# Refining a minibinder against a PadR-family regulator

The target is a DNA-binding transcriptional regulator of the PadR family, from Pseudomonadota. The site is a mostly helical surface that mixes hydrophobic and polar side chains.

Target sequence: MFGFKHHHHRPHGPHGHHHHHGGPHGPGPRGRGPKMFDAGAMRYVVLQLIAEKPRHGYEIIKELEQRSGGGYTPSPGAIYPLLSMLLDMGHVVATPDGNKKLHTITPEGEAFLAENRQFVDAILARMAEGDEHREGLRSAMHELKHAAIEQARASNHNQERIEQIRAILRKAVEDINAL

Starting 69-residue minibinder: MSEAARLLISFLEDLRSGRLTKERFRRYDREFHRILRRNPGDYLFYLKFDMYIYYFIRELARRERRRSS

In silico complex, binder last:
């Protein structure tokens, strides 16, 4: 049997393996890149998304997931306070749209983006760089997982085949750690 | 002490004392962005600015709790 099973998204206590180190910094649900892509930076990205077209809150969350490749996957609990901030600042307005609210940028919000164009663009560029790198690695990991599962299944979970797959995976881990 | 550090300390003092009105917050926000525009690559300033945003979000949450009481 393959036996490679992670029920939890993080290892138990001191038994954590090295491939849960996303980078040189500590653990977290969505990776451990530089802190400048936290809630503060997201304020500018959200305003930019609304400037591109009017959006509902859920559409903003979906777009952030897509553009960041999962690096910035905010919860509703993180996004709605940012929208409230943008409303309080007069940068967006919210209008009823059924049981949801549609957010539209104001002239004040457009002026704010223009006045801070270089800073906002730097944040967007860094998010896009992170997305590109994460997407490539994520895709490679998906291909590896799929290959291992397909080969195990094709062999009717033959014990020798499973051990061959495990040896390949162990070697890959060793080679990555040696970089 | 830098201009950004003095502004952050002033902001945090207003926040702790309960004197951070929407008008004062808007003024702080304009001043932080003015400093940022002059120093667009200042990583240390950005960290201070990120703290400013974090504490503002906490203030919004506090105001919502008071309105629910």
């Amino acid at each position: 049997m393959f036996g490679f099973k992670h029920h939890h998204h993080r290892p138990h206590g001191p038994h954590g393996h090295h491939h849960h180190h996303g980078g040189p910094h500590g653990p977290g649900p969505r990776g451990r890149g530089p802190k400048m892509f936290d809630a503060g930076a997201m304020r500018y990205v959200v305003l930019q998304l609304i400037a591109e077209k009017p959006r509902h809150g859920y559409e903003i969350i979906k777009e952030l997931e897509q553009r960041s490749g999962g690096g910035y996957t905010p919860s509703p609990g993180a996004i709605y306070p940012l929208l409230s901030m943008l409303l309080d600042m007069g940068h967006v307005v919210a209008t009823p749209d059924g049981n949801k609210k549609l957010h539209t940028i104001t002239p004040e919000g457009e002026a704010f983006l223009a006045e801070n164009r270089q800073f906002v663009d730097a944040i967007l560029a860094r998010m896009a760089e992170g997305d590109e790198h994460r997407e490539g690695l994520r895709s490679a990991m998906h291909e590896l997982k799929h290959a291992a599962i397909e080969q195990a299944r094709a062999s009717n979970h033959n014990q020798e085949r499973i051990e061959q797959i495990r040896a390949i995976l162990r070697k890959a881990v060793e080679d990555i750690n040696a970089l | 002490m830098s201009e950004a550090a003095r502004l952050l300390i002033s902001f945090l003092e207003d926040l702790r004392s309960g004197r951070l009105t929407k008008e004062r917050f808007r003024r702080y926000d304009r001043e932080f962005h003015r400093i940022l525009r002059r120093n667009p690559g200042d990583y240390l300033f950005y960290l201070k600015f990120d703290m400013y945003i974090y504490y503002f979000i906490r203030e919004l949450a506090r105001r919502e709790r008071r309105r629910s009481s």

Every structure here is a model, and each effect on binding comes from a calculation on the interface, not from an experiment. At the start, the binder's helix 2 runs from target D88 and M89 toward F112 and N116, while its helix 3 meets target G40, Y44, M85 and F119.

## 1. D50N/Y54S

In helix 3, binder D50 sits near the like-charged target D38, while binder Y54 has no steady contact. Were the binder to take on D50N/Y54S, the predicted result would be a large loss of binding. No reliable pose emerges to explain it, and the starting design stays.

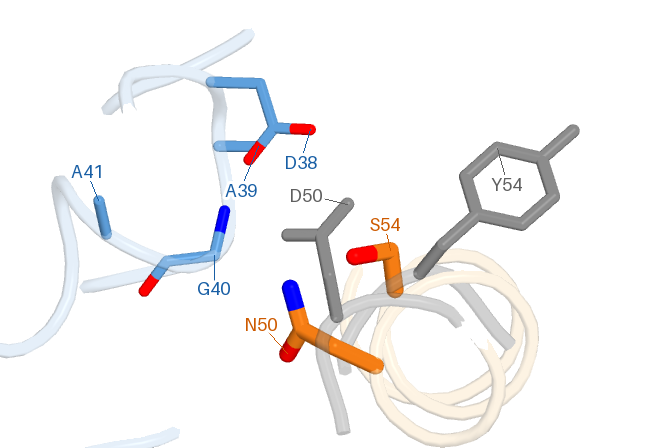
D50N/Y54S overlaid on the earlier pose near target D38 and G40, with old side chains gray, new ones orange and target residues blue. Here and below, any dashes link polar atoms that lie close in one sampled model; the text follows the consensus of the predictions, so the two can differ.

## 2. H33F/I53V/I57L

In helix 2, binder H33 hydrogen-bonds to target Y44 and touches F112. In helix 3, I53 meets target G40 and M85, and I57 meets target L82. Set against the start, this variant is a far weaker predicted binder. Its placement is uncertain, though phenylalanine's inability to replace histidine's hydrogen bond may contribute.

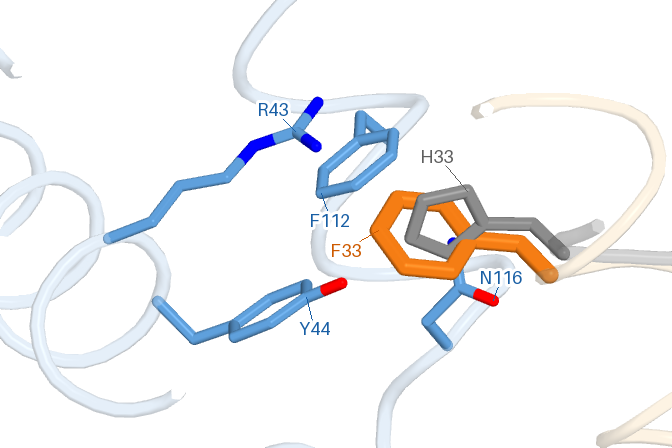
H33F overlaid on the earlier pose near target Y44 and F112.

## 3. R37D/F49E/I57L

Binder R37 hydrogen-bonds to target N116, F49 rests against target Y44, and I57 touches target L82. In silico, affinity declines sharply relative to the start. The model finds no convincing arrangement; putting a carboxylate where an aromatic ring sat is one plausible cost.

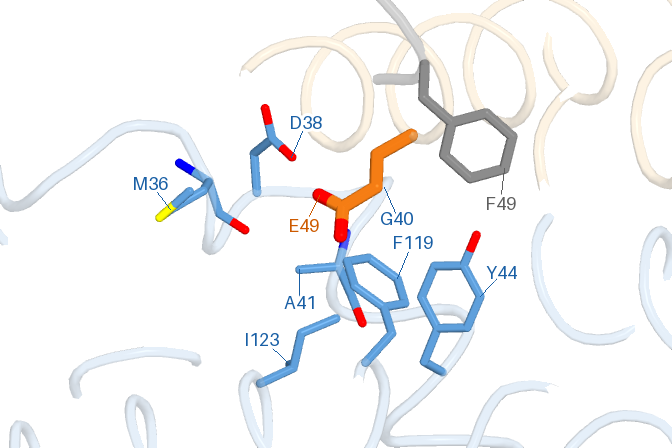
F49E overlaid on the earlier pose near target D38 and Y44.

## 4. F25A/R37F/Y52L

Binder F25 lies against target M89, R37 bonds to target N116, and Y52 grazes target R43. Against the target, this variant is predicted to perform far worse than the start. No dependable pose results, perhaps because helix 2 gives up both hydrophobic bulk and a hydrogen-bond donor.

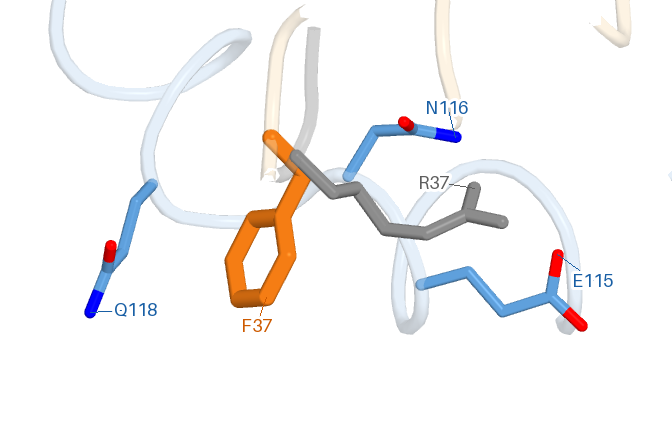
R37F overlaid on the earlier pose near target E115 and N116.

## 5. Y46R/I53V/Y54S

Along helix 3, Y46 touches target F119, I53 meets target G40 and M85, and Y54 has no steady partner. Think of Y46R/I53V/Y54S as a predicted upgrade to binding; it becomes the best design so far.

R46 keeps the contact with target F119 and hydrogen-bonds to target Y44 and N116. V53 adds target R43, and S54 bonds to the backbone of target G40. As the pose shifts, binder H33 trades target Y44 for E115 and N116, and binder D50 gains a salt bridge with target R43. This polar network probably helps, though no single change can claim the credit.

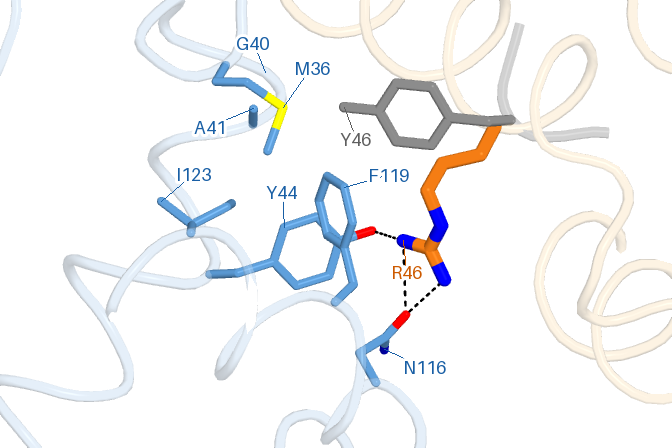
Y46R near target Y44, N116 and F119.

## 6. H33F/M51K/R58Q

Binder H33 now touches target F112 and E115 and bonds to N116; binder M51 and R58 lack steady contacts. Honestly, this variant looks like a step backward in predicted binding. The pose is unresolved, but H33F, the only change at a contact, is the natural suspect.

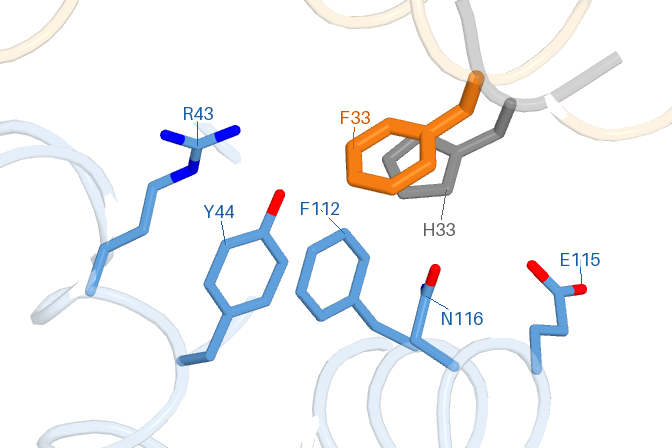
H33F near target F112, E115 and N116.

## 7. F32P/R46M/L47I

Binder F32 brushes target R43 and Y44, R46 bonds to target Y44 and N116, and L47 has no steady partner. Were the binder to take on these changes, a large loss of binding would be expected. No trustworthy pose emerges. Proline may distort helix 2, and methionine cannot supply arginine's hydrogen bonds.

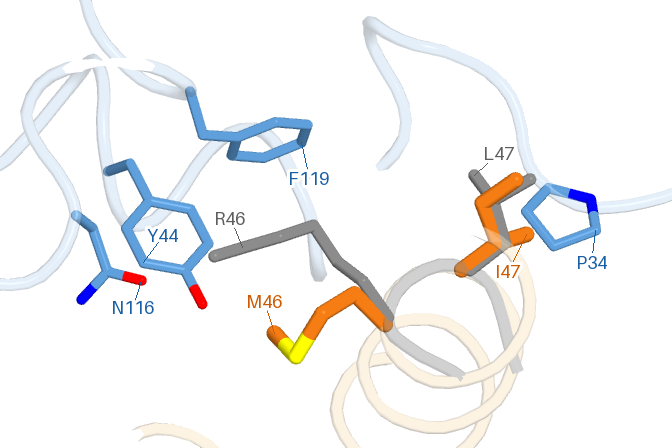
R46M/L47I overlaid on the earlier pose near target Y44, N116 and F119.

## 8. F49L/V53K/R58D

Binder F49 now only grazes target R43, V53 fits against target G40, R43 and M85, and R58 makes no lasting contact. Set against the best design so far, this variant is a far weaker predicted binder. Its placement is uncertain; lysine plausibly suits neither the close fit nor target R43's positive charge.

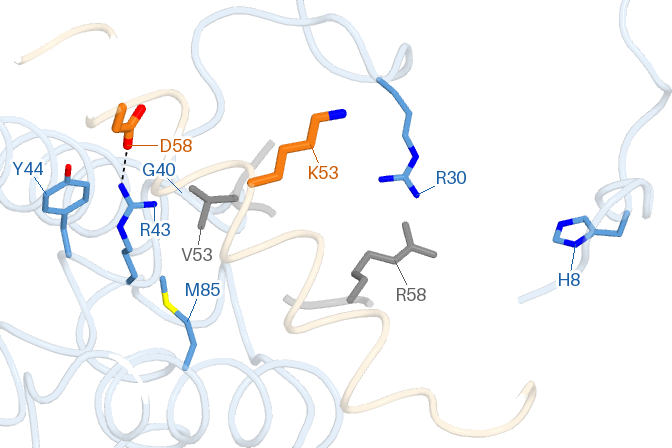
V53K/R58D with target G40, R43 and M85.

## 9. R26K/M51K

In helix 2, R26 bonds to the backbone of target D88 and touches M89, while binder M51 has no steady contact. In silico, affinity improves over the best design so far, and both changes carry forward.

K26 keeps those contacts and also leans against target D88, while K51 just reaches target D38. Binder S54 swaps its backbone bond for contact with target A39. Positive charge near an aspartate may help, but these small differences do not clearly explain the gain.

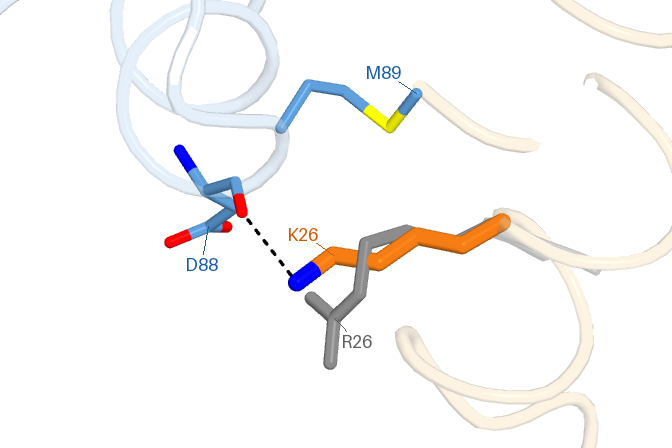
R26K near target D88 and M89.

## 10. H33F/I57L

Binder H33 bonds to target N116 beside F112 and E115, and binder I57 touches target A39, P81 and M85. Against the target, H33F/I57L is predicted to perform far worse than the best design so far.

F33 touches target Y44, F112 and N116 without a hydrogen bond. L57 adds target L82, but binder K22, F25 and V53 lose packing contacts. The missing bond and an altered fit could both matter.

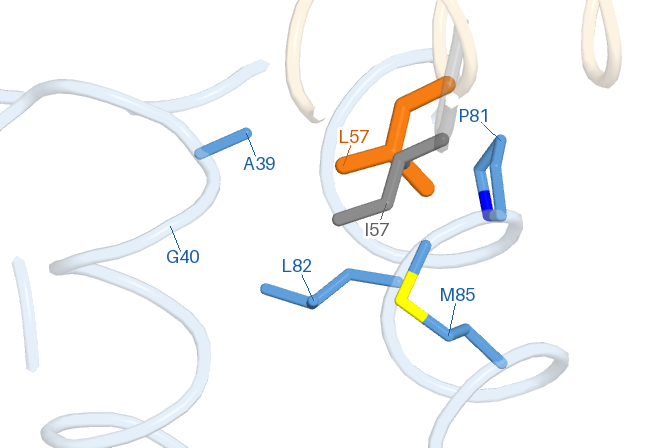
I57L near target A39, P81, L82 and M85.

## 11. F32L/S54E/L60R

Binder F32 skims target R43 and Y44, S54 touches target A39, and L60 grazes target M85. Think of this variant as a predicted downgrade to binding.

R60 bonds to target S84 and pairs with D88, but binder E54 brings negative charge beside target D38. The pose shifts, and binder H33 and R46 both lose their bonds to target N116. These costs seem to outweigh the new salt bridge.

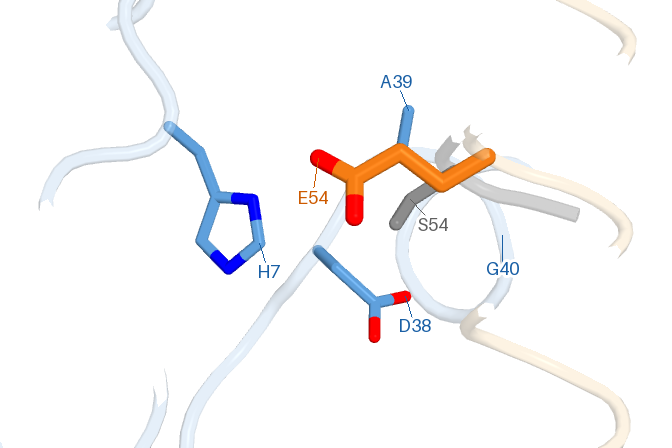
S54E near target D38 and A39.

## 12. R46I/K51M/Y52F

Binder R46 bonds to target Y44 and N116, K51 brushes target D38, and Y52 has no steady partner. Honestly, the modelled binding looks like a step backward.

I46 retains only the packing against target F119, while M51 and F52 gain nothing. In a shifted pose, binder H33 returns from target N116 to Y44. This suggests that arginine helps hold the polar network together.

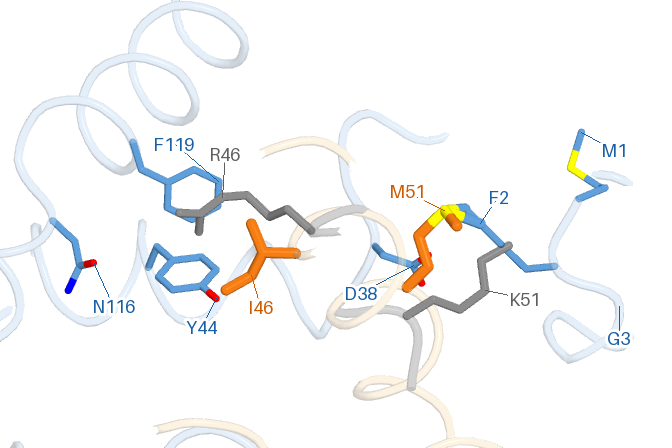
R46I/K51M with target D38, Y44, N116 and F119.

## 13. R34A/F49Y/F56Y

Binder R34 and F56 currently lack steady contacts, and F49 grazes target R43. Were the binder to take on R34A/F49Y/F56Y, the predicted result would be an improvement in binding, so all three carry forward.

Y56 settles against target M85, while A34 and Y49 add no contacts. The aromatic packing may help, but it is an incomplete explanation, since binder V53 leaves target M85 and binder K22 loses its salt bridge to target D88.

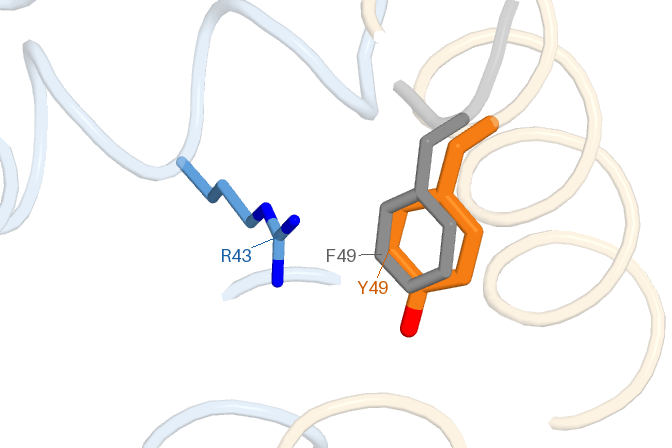
F49Y near target R43.

## 14. K26S/Y43F/L60F

Binder K26 bonds to target D88's backbone and touches M89; binder Y43 has no steady contact, and L60 rests on target M85. Set against the best design so far, this variant is a far weaker predicted binder.

S26 loses both contacts, probably because serine is too short, and F60 moves to target S84. Restoring binder K22's salt bridge does not compensate.

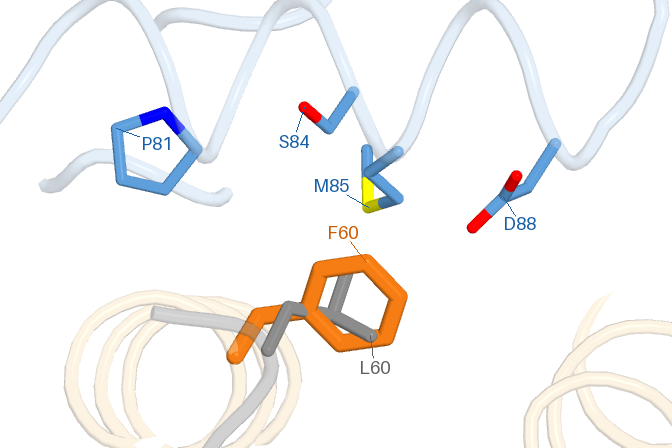
L60F near target S84 and M85.

## 15. S54A/I57L/L60F

Binder S54 touches target A39, I57 nestles among target A39, P81, L82 and M85, and L60 meets target M85. In silico, affinity declines relative to the best design so far.

A54 keeps its contact, L57 loses target P81, and F60 lies against target P81 and S84. Neither F60 nor binder Y56 now covers target M85, a likely cost.

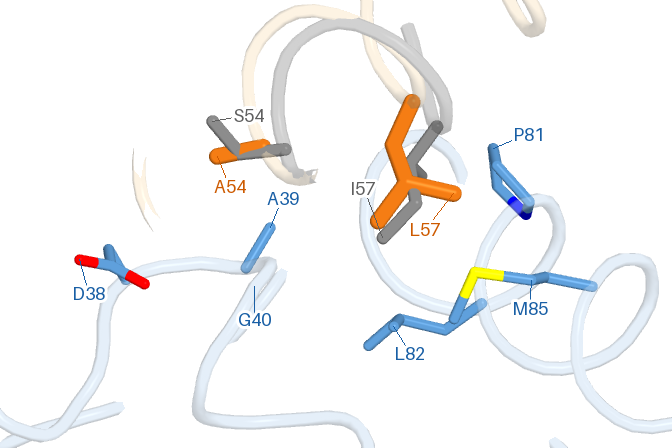
S54A/I57L near target A39, P81, L82 and M85.

## 16. K22R/Y43Q/L60M

Binder K22 touches target D88, Y43 has no lasting partner, and L60 meets target M85. Against the target, this variant is predicted to perform on par with the best design so far, and it is not kept. R22 forms a salt bridge with target D88 while M60 loses contact, so the effects may cancel.

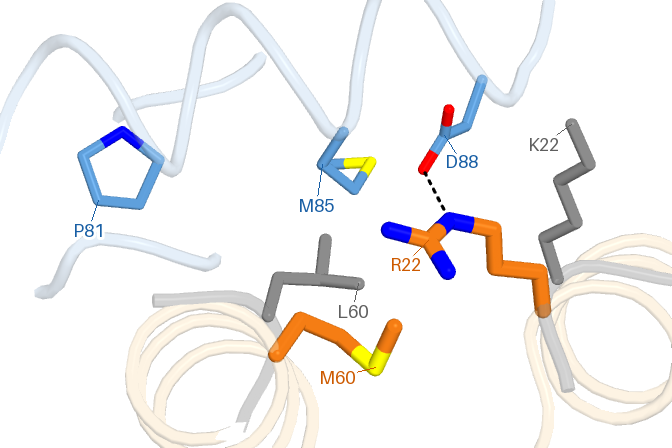
K22R/L60M near target M85 and D88.

## 17. F25L/R37H

Binder F25 covers target M85 and M89, and R37 now forms a salt bridge with target E115. Think of F25L/R37H as neutral for predicted binding; it is not kept.

L25 holds both methionines, while H37 disengages. Binder K26 and D29 lose polar contacts as binder K22, S54 and Y56 gain them, apparently an even trade.

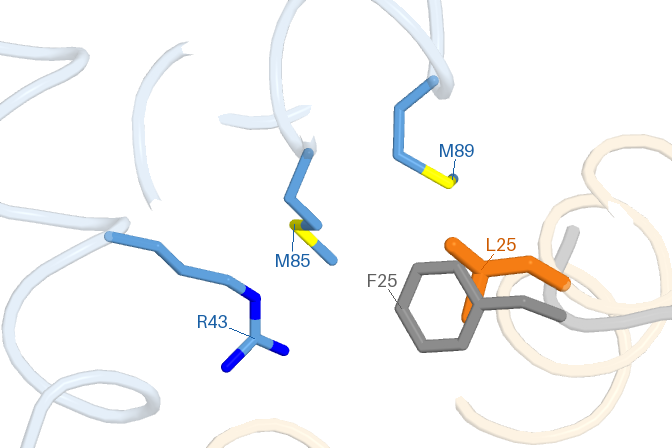
F25L near target R43, M85 and M89.

## 18. D50N/L60I

Binder D50 touches target G40 and forms a salt bridge with R43, and binder L60 rests on target M85. Honestly, this variant looks like an improvement in predicted binding, and both changes are kept.

N50 gives up the salt bridge but fits against target G40 and A41, while I60 spans target P81 and M85. Binder V53 regains target M85, and binder E64 bonds to target S84. Better packing is a likely reason. D50N also appears in the unsuccessful variant 1, so its effect may depend on its neighbours.

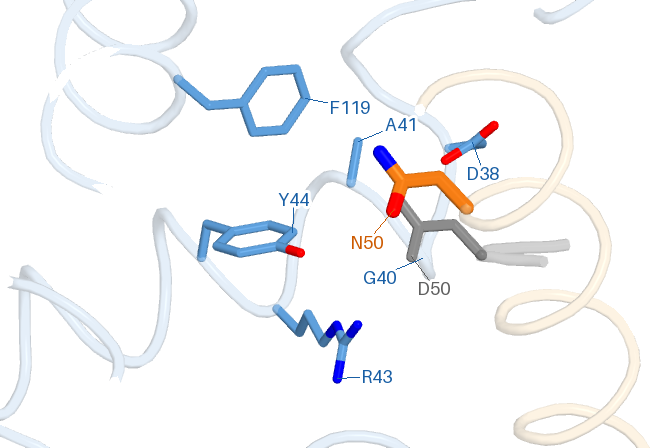
D50N near target D38, G40, A41 and R43.

## The best design overall

Variant 18 is the overall best, with a confidently modelled interface and far better predicted binding than the start. It carries R26K/R34A/Y46R/F49Y/D50N/M51K/I53V/Y54S/F56Y/L60I.

Final sequence: MSEAARLLISFLEDLRSGRLTKERFKRYDREFHAILRRNPGDYLFRLKYNKYVSYYIREIARRERRRSS

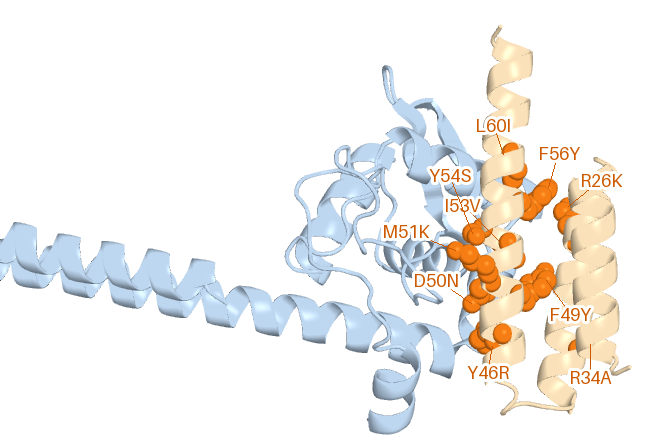
The final complex, with the target pale blue, the binder pale orange and side chains that differ from the start as orange spheres.

## What this target wants from a binder

Because every variant combines changes, each preference is an inference. At one end of the site, the predictions favor hydrogen-bonding side chains: binder H33 and R46 share target N116 while lying against target F112 and F119, respectively.

Around target P81, M85 and M89, they favor hydrophobic packing from binder F25, V53, Y56, I57 and I60, with leucine apparently tolerated at 25. Binder position 26 seems to need a long donor such as lysine to reach target D88's backbone. Beside target A39, G40 and A41, compact, uncharged binder residues such as N50 and S54 suit the final pose.

The predictions disfavor variants with hydrophobic replacements at binder 33 or 46, leucine at 57, phenylalanine at 60, proline within helix 2, lysine at 53, or glutamate at 49 or 54. An added salt bridge to target D88 does not guarantee a predicted gain when packing or hydrogen bonds are lost elsewhere.